A glutamate on one helix of the target, an HPt domain-containing protein, sat where the heavy and light chains of this antibody Fv met, with loops from both closing around it.

Target sequence: MLVAQRIESSAFDRPLDLVHLSRQTLGDRHLEREVLSIFRSQARKVLFQLEALTDPSNRLEIAHALNGSAKGVGAWRVATAAEALENAARTGAPVGEPLAVLAECISEVVGEIEDLLTEA

Starting design: VH: QVQLKQSGPGLVQPGGSLSITCTVSGFKLRHNDIHWVRQSPGKGLEWLGVIDNGGDTNYNTPFTSRLSINKDNSKSQVFFKMNSLQSNDTAIYYCARSLNHPHVPFDYWGQGTLVTVSA VL: DIQMTQSPVILSVSPGERVSFSCRASQSVGLRLHWYQQRTNGSPRLLIKYASALDSGIPSRFSGSGSGTDFTLSINSVESEDIADYYCQQVGGTPHTFGAGTKLELK

Folding the sequences together gives this model.
Amino acid sequence: MLVAQRIESSAFDRPLDLVHLSRQTLGDRHLEREVLSIFRSQARKVLFQLEALTDPSNRLEIAHALNGSAKGVGAWRVATAAEALENAARTGAPVGEPLAVLAECISEVVGEIEDLLTEA
Amino acid sequence: QVQLKQSGPGLVQPGGSLSITCTVSGFKLRHNDIHWVRQSPGKGLEWLGVIDNGGDTNYNTPFTSRLSINKDNSKSQVFFKMNSLQSNDTAIYYCARSLNHPHVPFDYWGQGTLVTVSA
Amino acid sequence: DIQMTQSPVILSVSPGERVSFSCRASQSVGLRLHWYQQRTNGSPRLLIKYASALDSGIPSRFSGSGSGTDFTLSINSVESEDIADYYCQQVGGTPHTFGAGTKLELK
Repeated sequence: MLVAQRIESSAFDRPLDLVHLSRQTLGDRHLEREVLSIFRSQARKVLFQLEALTDPSNRLEIAHALNGSAKGVGAWRVATAAEALENAARTGAPVGEPLAVLAECISEVVGEIEDLLTEA
Repeated sequence: QVQLKQSGPGLVQPGGSLSITCTVSGFKLRHNDIHWVRQSPGKGLEWLGVIDNGGDTNYNTPFTSRLSINKDNSKSQVFFKMNSLQSNDTAIYYCARSLNHPHVPFDYWGQGTLVTVSA
Repeated sequence: DIQMTQSPVILSVSPGERVSFSCRASQSVGLRLHWYQQRTNGSPRLLIKYASALDSGIPSRFSGSGSGTDFTLSINSVESEDIADYYCQQVGGTPHTFGAGTKLELK
């Protein structure tokens, strides 16, 4: 379990789990780039919407969708932050803190994706 | 240990140009935005513009004709230049960092550069 | 431009009192409102993010609330180190704008 814990911790500490992404796309580099581009666009759009919304039901739905997409591409920190926002929306708790964390996580992963997409 | 350190002149003649270099450490310019804000007795805190992580700029409308922001990612430096200064441009000028998203706060600020425009 | 109106201009209080700072935007900014503290001869320091989230290292006596157009910063028990100017900032529209500030001073 120590090796598995170290591997899981390392993957969680990075903005994007490329091993997970490669497995999901069966090593198809073109598909990886397409999926990352779509996720980057979705993450930016979702963050913009969440900053404007005051309706808890809409906020929950949008955060839930991002959580699923983030898990799909291996953006584990975004997924965790989106889940925290889901929980705050569900319970009526203040959303400022989970929103701030999500913005940080999205900024990190978008930077990583942009670096990856500018490579040949 | 994020830091923004500012240089530049303290005194400018009317009609002259202002140049300030903001040198950053503890983060990458290619992943972050750098904003410029000035503070004066007449107008308080006034946002002047931003250079984003990709090098694109957005300037506050009154300054578009005389403001230029550039950067060198490899040197971790952002360059602020403003032309045609007048007495009402006397202020403390700050550089400040934000994450690469338009709605985030300015979480780290430089020490400020006092600029006096003397007659 | 979105105007930010802060009130009052000056707050004079005794140590240990609760104080509140008001900030109003001329149009809705959602949660895109941040608060800064500035001590004499210092640079602005981020206090509150997205109306209510404390920045790292900010004492828990600070809190923020509001959304849309009306926002409040509170200190539940003022300490001498809290003597400063306090500014709200909207980032929902360009140009980003700050309020004129509220000065906190001790009686």

Every structure and binding effect described here was computed, with none measured at the bench. Binder residues carry H: or L:, target residues have no prefix, and numbering runs sequentially along each chain rather than by an antibody scheme.

That glutamate, Glu51, hydrogen-bonded to H:His101, H:His103 and L:Tyr50. Nearby lay the nonpolar Leu47, Phe48, Leu99 and Ala100, and an acidic stretch ran from Glu104 to Asp115. Each trial was built on the best design so far, the working design.

The first trial paired H:H101E with L:K49N. H:His101, in CDR-H3, lay against Leu47 and Glu51, while the framework residue L:Lys49 formed a salt bridge with Glu104. All told, the variant was predicted to bind more weakly. H:Glu101 traded Glu51 for a salt bridge with Arg44, and L:Asn49 kept only its contact with Ala100. Making the binder more negative probably suited this acidic site poorly, though either substitution could have been responsible.

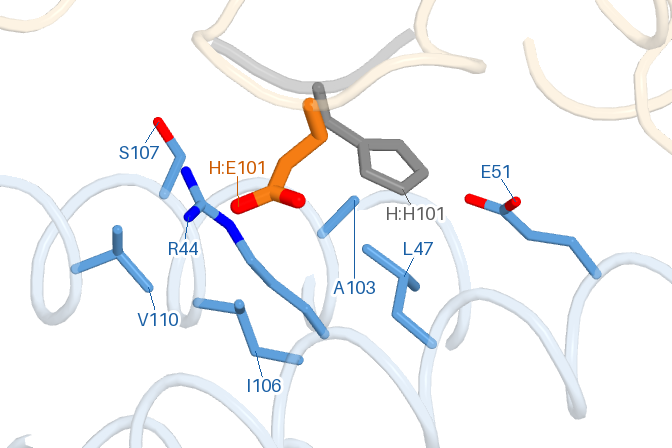
H:H101E, with the old side chain gray, the new one orange, and target residues including Arg44, Leu47 and Glu51 blue. Here and below, any dashes link polar atoms that lie close in one sampled model; the text counts only contacts that most of the models share.

Next came H:R30N with L:L31N. H:Arg30 paired with Asp115, and L:Leu31 rested on Leu99 while its backbone bonded to that of Glu51. Predicted affinity stood far below that of the working design. H:Asn30 scarcely reached Asp115, whereas L:Asn31 kept the leucine's contacts and added a bond to the Leu53 backbone. The missing salt bridge was the likelier cause, but it was not isolated.

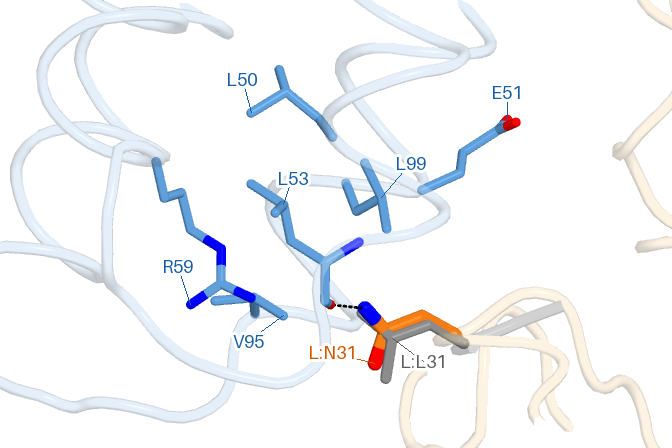
L:L31N beside Glu51, Leu53 and Leu99.

L:Y50F, L:S52D and L:A53D all fell in CDR-L2. L:Tyr50 bonded to Glu51 and covered Leu99, Ala100 and Ala103; L:Ser52 grazed Pro94 and Gly96; L:Ala53 sat on Gly96 and Glu97. When these were modeled, the complex was greatly destabilized. No reliable pose emerged. Removing the tyrosine hydroxyl and bringing carboxylates near Glu97 were both plausible costs.

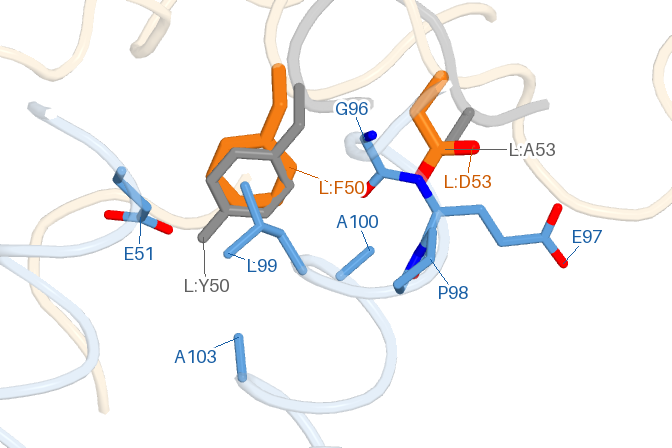
L:Y50F and L:A53D with Glu51, Gly96, Glu97 and Leu99.

H:H101K alone replaced the imidazole lying against Leu47 and Glu51 with a flexible, charged side chain. Adding it was expected to make binding much weaker. The binder could not be placed with confidence. Positive charge near Glu51 was apparently insufficient, suggesting that the position favored a compact ring able both to pack and to hydrogen-bond.

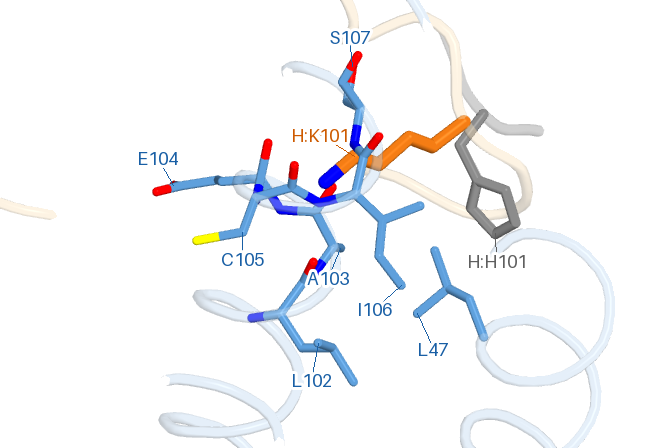
H:H101K laid onto the working design's pose, near Leu47, Ala103 and Ser107.

L:R32E reversed the charge of a CDR-L1 residue that leaned on Glu51 and Ala52. Computed binding deteriorated sharply. There was no dependable structure to inspect, but repulsion between the new carboxylate and Glu51 seemed likely.

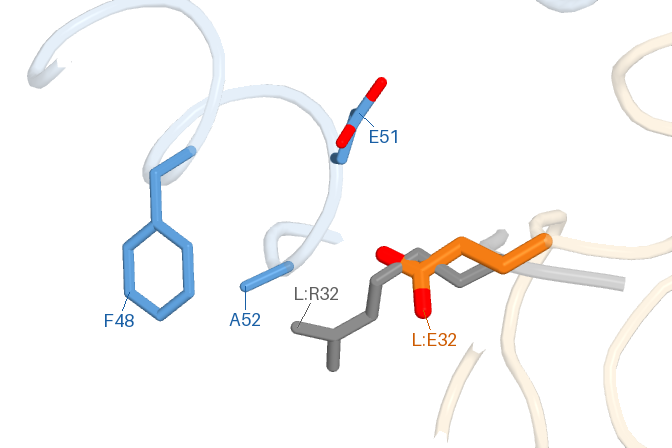
L:R32E next to Phe48, Glu51 and Ala52.

The sixth trial combined H:H31T, L:G30L and L:Y50H. H:His31 touched Gly111 and bonded to Asp115, L:Gly30 brushed Glu51 and Ala52, and L:Tyr50 spanned Glu51 and the Leu99 patch. For this variant, the predicted strength of binding shrank greatly. Its pose was unresolved, so the cause remained open; a smaller ring at L:50 may have covered the patch less well.

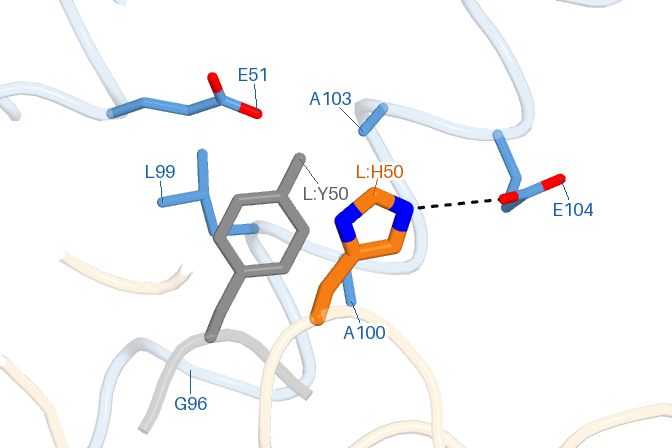
L:Y50H among Glu51, Leu99, Ala100 and Ala103.

H:V104A, L:G93S and L:H96L followed. H:Val104 only grazed Ala103, and neither CDR-L3 residue touched the target consistently. Overall, the variant was predicted to bind about as well as the working design, which was retained. None of the new residues made a lasting contact, probably explaining the tolerance. L:Tyr50 lost its bond to Glu51, while L:Arg32 gained one to the Phe48 backbone.

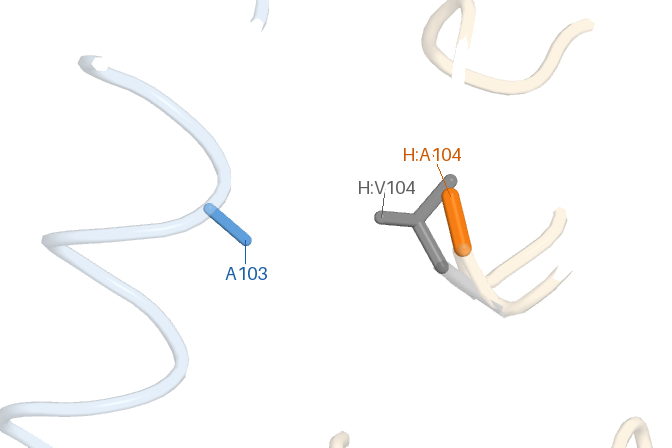
H:V104A opposite Ala103.

H:N53Y was tried with L:S52H and L:A53N. H:Asn53, in CDR-H2, bonded to Glu114, and the light-chain pair lay by Gly96. Modeled affinity fell below that of the working design. The pose shifted, with H:Tyr53 against Val110 and Glu114 and L:Asn53 bonded to the Glu51 backbone. H:His101 and H:His103 both lost their hydrogen bonds to Glu51, which may have outweighed a new salt bridge from H:Arg97 to Glu104.

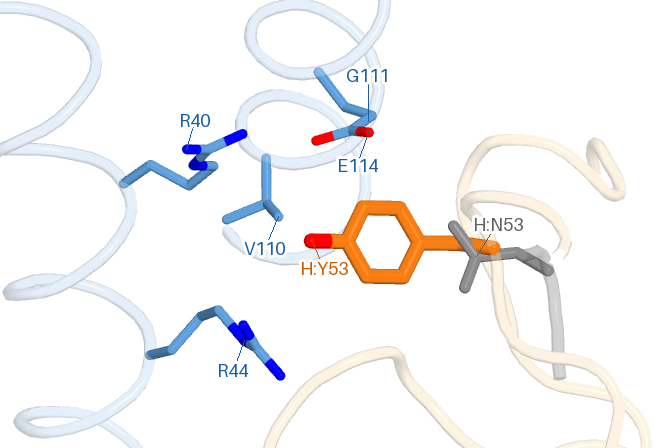
H:N53Y with Val110, Gly111 and Glu114.

L:L31I exchanged the leucine on Leu99, whose backbone bonded to Glu51, for its isomer. In the model, the complex was severely destabilized. No trustworthy pose was found. Isoleucine branches closer to the main chain, and that bulk may have interfered with the backbone pairing, which asparagine had preserved.

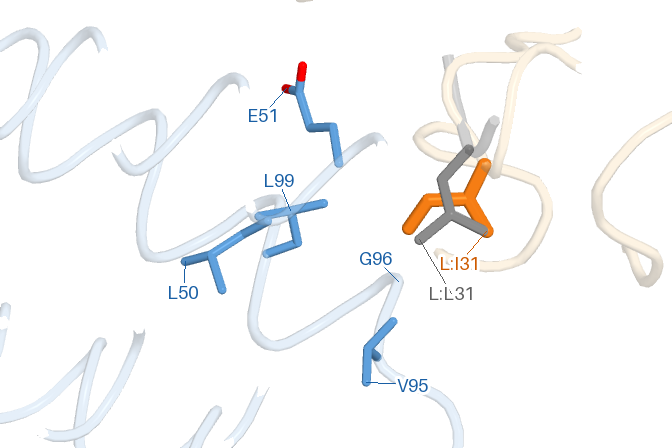
L:L31I near Glu51, Val95 and Leu99.

H:L99Q put an amide in place of a CDR-H3 leucine lying on Glu104 and Ser107. The substitution was expected to tighten binding, and it entered the working design. H:Gln99 kept that packing and bonded to the Glu104 backbone, while L:Leu31 picked up Leu53. Leucine was perhaps an imperfect fit to this patch, and a hydrogen bond one way of improving it.

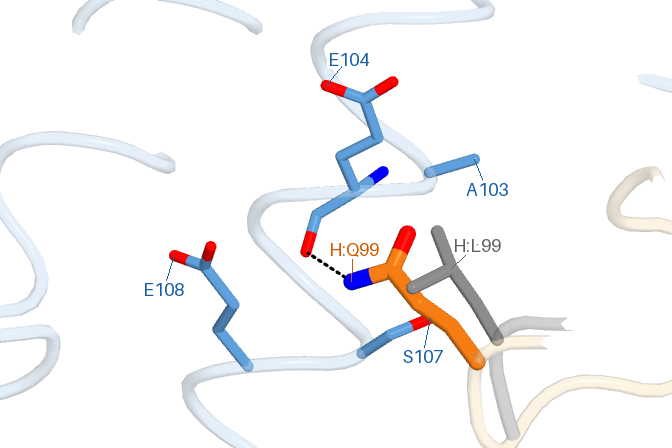
H:L99Q against Glu104, Ser107 and Glu108.

H:H31R lengthened the CDR-H1 residue that touched Gly111 and bonded to Asp115. Predicted binding deteriorated relative to the working design. H:Arg31 formed salt bridges with Glu112 and Asp115, yet the H:Gln99 hydrogen bond and the contact of L:Leu31 with Leu53 disappeared. The local gain may have come at the expense of fit elsewhere.

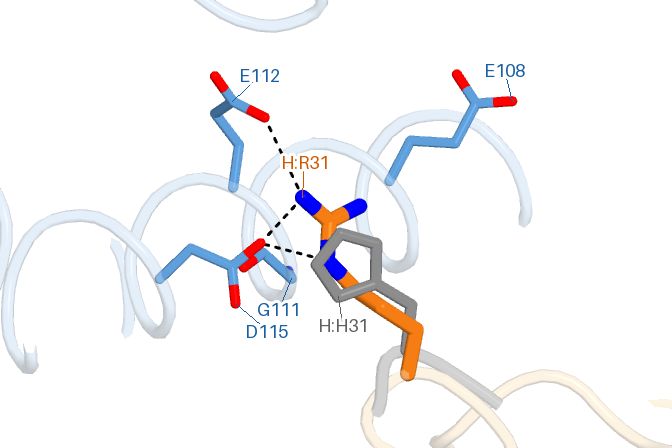
H:H31R alongside Gly111, Glu112 and Asp115.

The same H:H31R was then combined with L:A53G, which removed a methyl group resting on Glu97. Taken together, the pair was predicted to bind more strongly, and both were carried forward. The arginine made the same salt bridges, while L:Ser52 now bonded to the Gly96 backbone and L:Tyr50 reached Gly96, although H:Asn53 and H:Gln99 lost their hydrogen bonds. Only the glycine distinguished this trial from the previous one, so it made the difference in this background, probably by letting CDR-L2 settle closer.

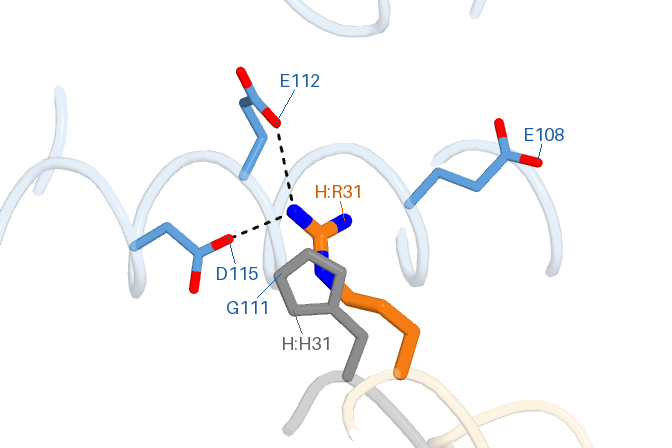
H:H31R with Glu108, Gly111, Glu112 and Asp115.

H:H101G, L:R32N and L:G53I came together. H:His101 by now contacted Leu47, Phe48 and Glu51, L:Arg32 lay on Glu51 and Ala52, and L:Gly53 skimmed Gly96 and Glu97. Computed affinity dropped far below that of the working design. The binder found no convincing placement. Lost packing around Glu51 and crowding at Gly96 could each have contributed.

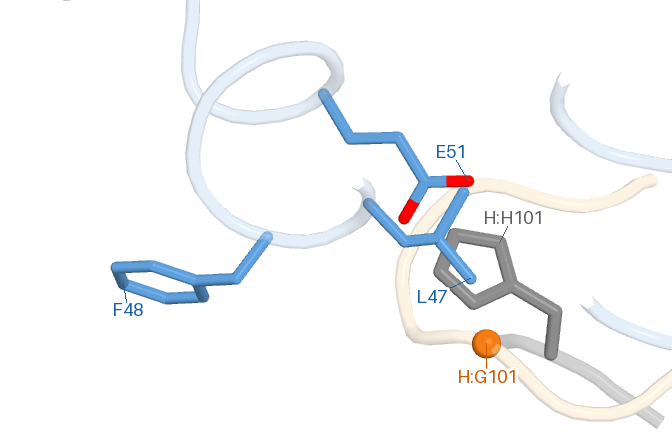
H:H101G beside Leu47, Phe48 and Glu51.

H:V104T swapped a methyl for a hydroxyl on the valine at the edge of Ala103. The modeled complex was essentially unaffected, and valine stayed. Threonine made the same glancing contact, presumably because its shape is so similar. A backbone hydrogen bond from H:Asn100 to Ser107 vanished without evident cost.

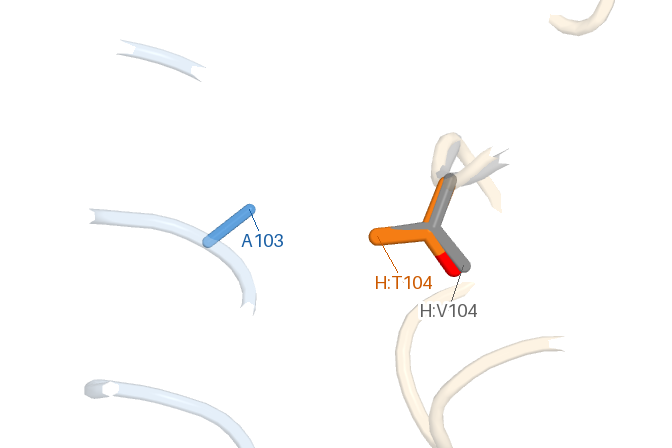
H:V104T facing Ala103.

H:R30Q and L:G30S altered the arginine paired with Asp115 and a glycine lying lightly along Glu51 to Thr54. Together they were expected to weaken binding greatly. H:Gln30 held no stable contact, and L:Ser30 only brushed Glu51 and Ala52. L:Arg32 gained a salt bridge to Glu51, but some light-chain packing on Ala52, Leu99 and Ala103 was lost. Suspicion again fell on removing H:Arg30, though the serine may also have unsettled CDR-L1.

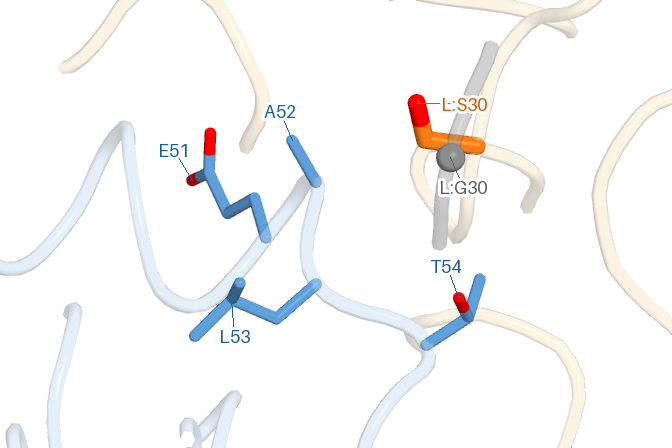
L:G30S along Glu51, Ala52, Leu53 and Thr54.

H:H103L was paired with L:S52N. H:His103 lay on Phe48 and bonded to Glu51, and L:Ser52 bonded to the Gly96 backbone. The predicted strength of binding fell steeply. L:Asn52 kept its bond and added contact with Pro94, whereas H:Leu103 merely touched Glu51, and H:His101 and H:Pro102 also came away from Phe48. That pointed to the histidine as the more probable loss.

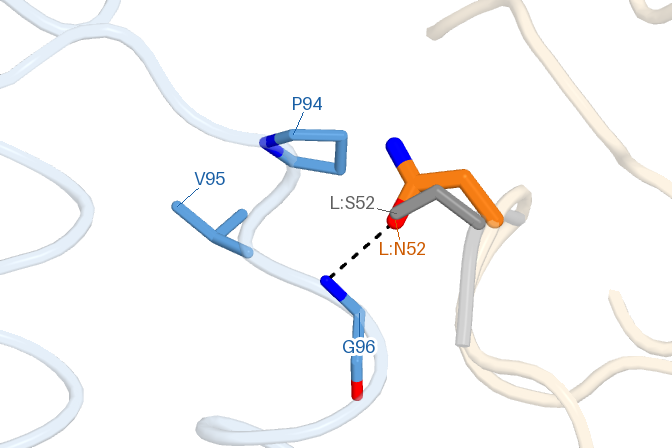
L:S52N by Pro94, Val95 and Gly96.

Another trial joined H:N32Q, H:Q99F and H:V104I. H:Asn32 had no regular target contact, H:Gln99 rested on Glu104, and H:Val104 just reached Ala103. All told, the variant was predicted to bind more strongly, and all three were kept. H:Phe99 lay across Glu104 and Glu108, H:Ile104 pressed on Ala103 and Glu104, and H:Gln32 still made no persistent contact. Larger side chains probably covered the helix more fully, including the glutamates' methylene groups, but no single substitution could be credited.

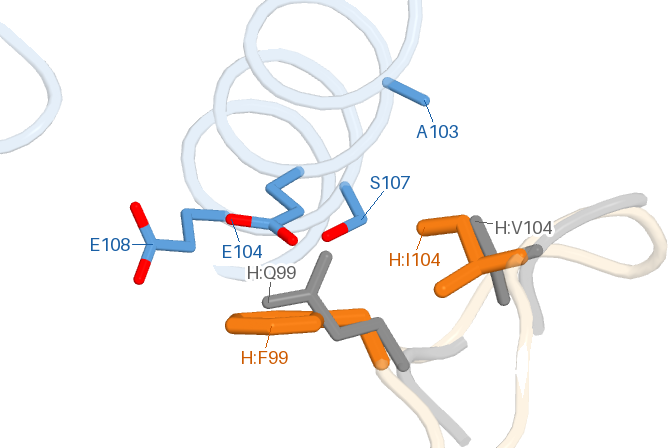
H:Q99F and H:V104I over Ala103, Glu104, Ser107 and Glu108.

This was the best design of the run, with a confidently modeled interface and predicted binding far better than at the start. It carried H:H31R, H:N32Q, H:L99F (by way of glutamine), H:V104I and L:A53G.

Final design: VH: QVQLKQSGPGLVQPGGSLSITCTVSGFKLRRQDIHWVRQSPGKGLEWLGVIDNGGDTNYNTPFTSRLSINKDNSKSQVFFKMNSLQSNDTAIYYCARSFNHPHIPFDYWGQGTLVTVSA VL: DIQMTQSPVILSVSPGERVSFSCRASQSVGLRLHWYQQRTNGSPRLLIKYASGLDSGIPSRFSGSGSGTDFTLSINSVESEDIADYYCQQVGGTPHTFGAGTKLELK

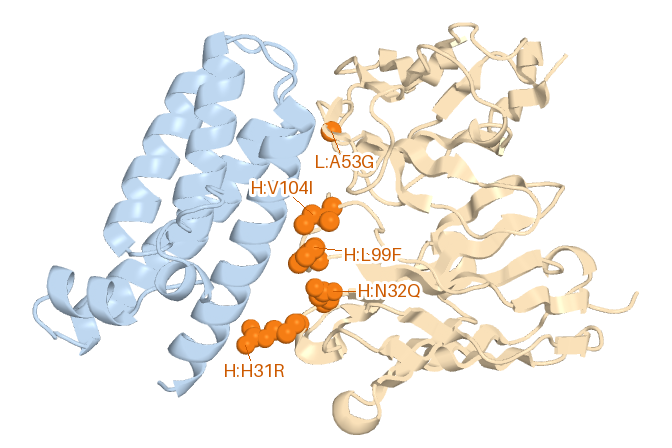
The whole final complex, with the target pale blue, the binder pale orange and side chains that differ from the start as orange spheres.

The predictions favored a binder that enclosed Glu51 and its nonpolar neighbors: histidines at H:101 and H:103, leucine at L:31, arginine at L:32 and tyrosine at L:50. Single substitutions supported this at H:101, L:31 and L:32, while the evidence for the others came from combinations. Toward Glu112 and Asp115 they favored arginine at H:30, and at H:31 when accompanied by glycine at L:53, where the target's Gly96 seemed to leave little room. Around Glu104, glutamine did better than leucine at H:99, and phenylalanine there with isoleucine at H:104 belonged to the best combination. They disfavored acidic side chains near Glu51 or Glu97, lysine at H:101, isoleucine at L:31, and new contacts gained at the expense of the histidines' hold on Glu51.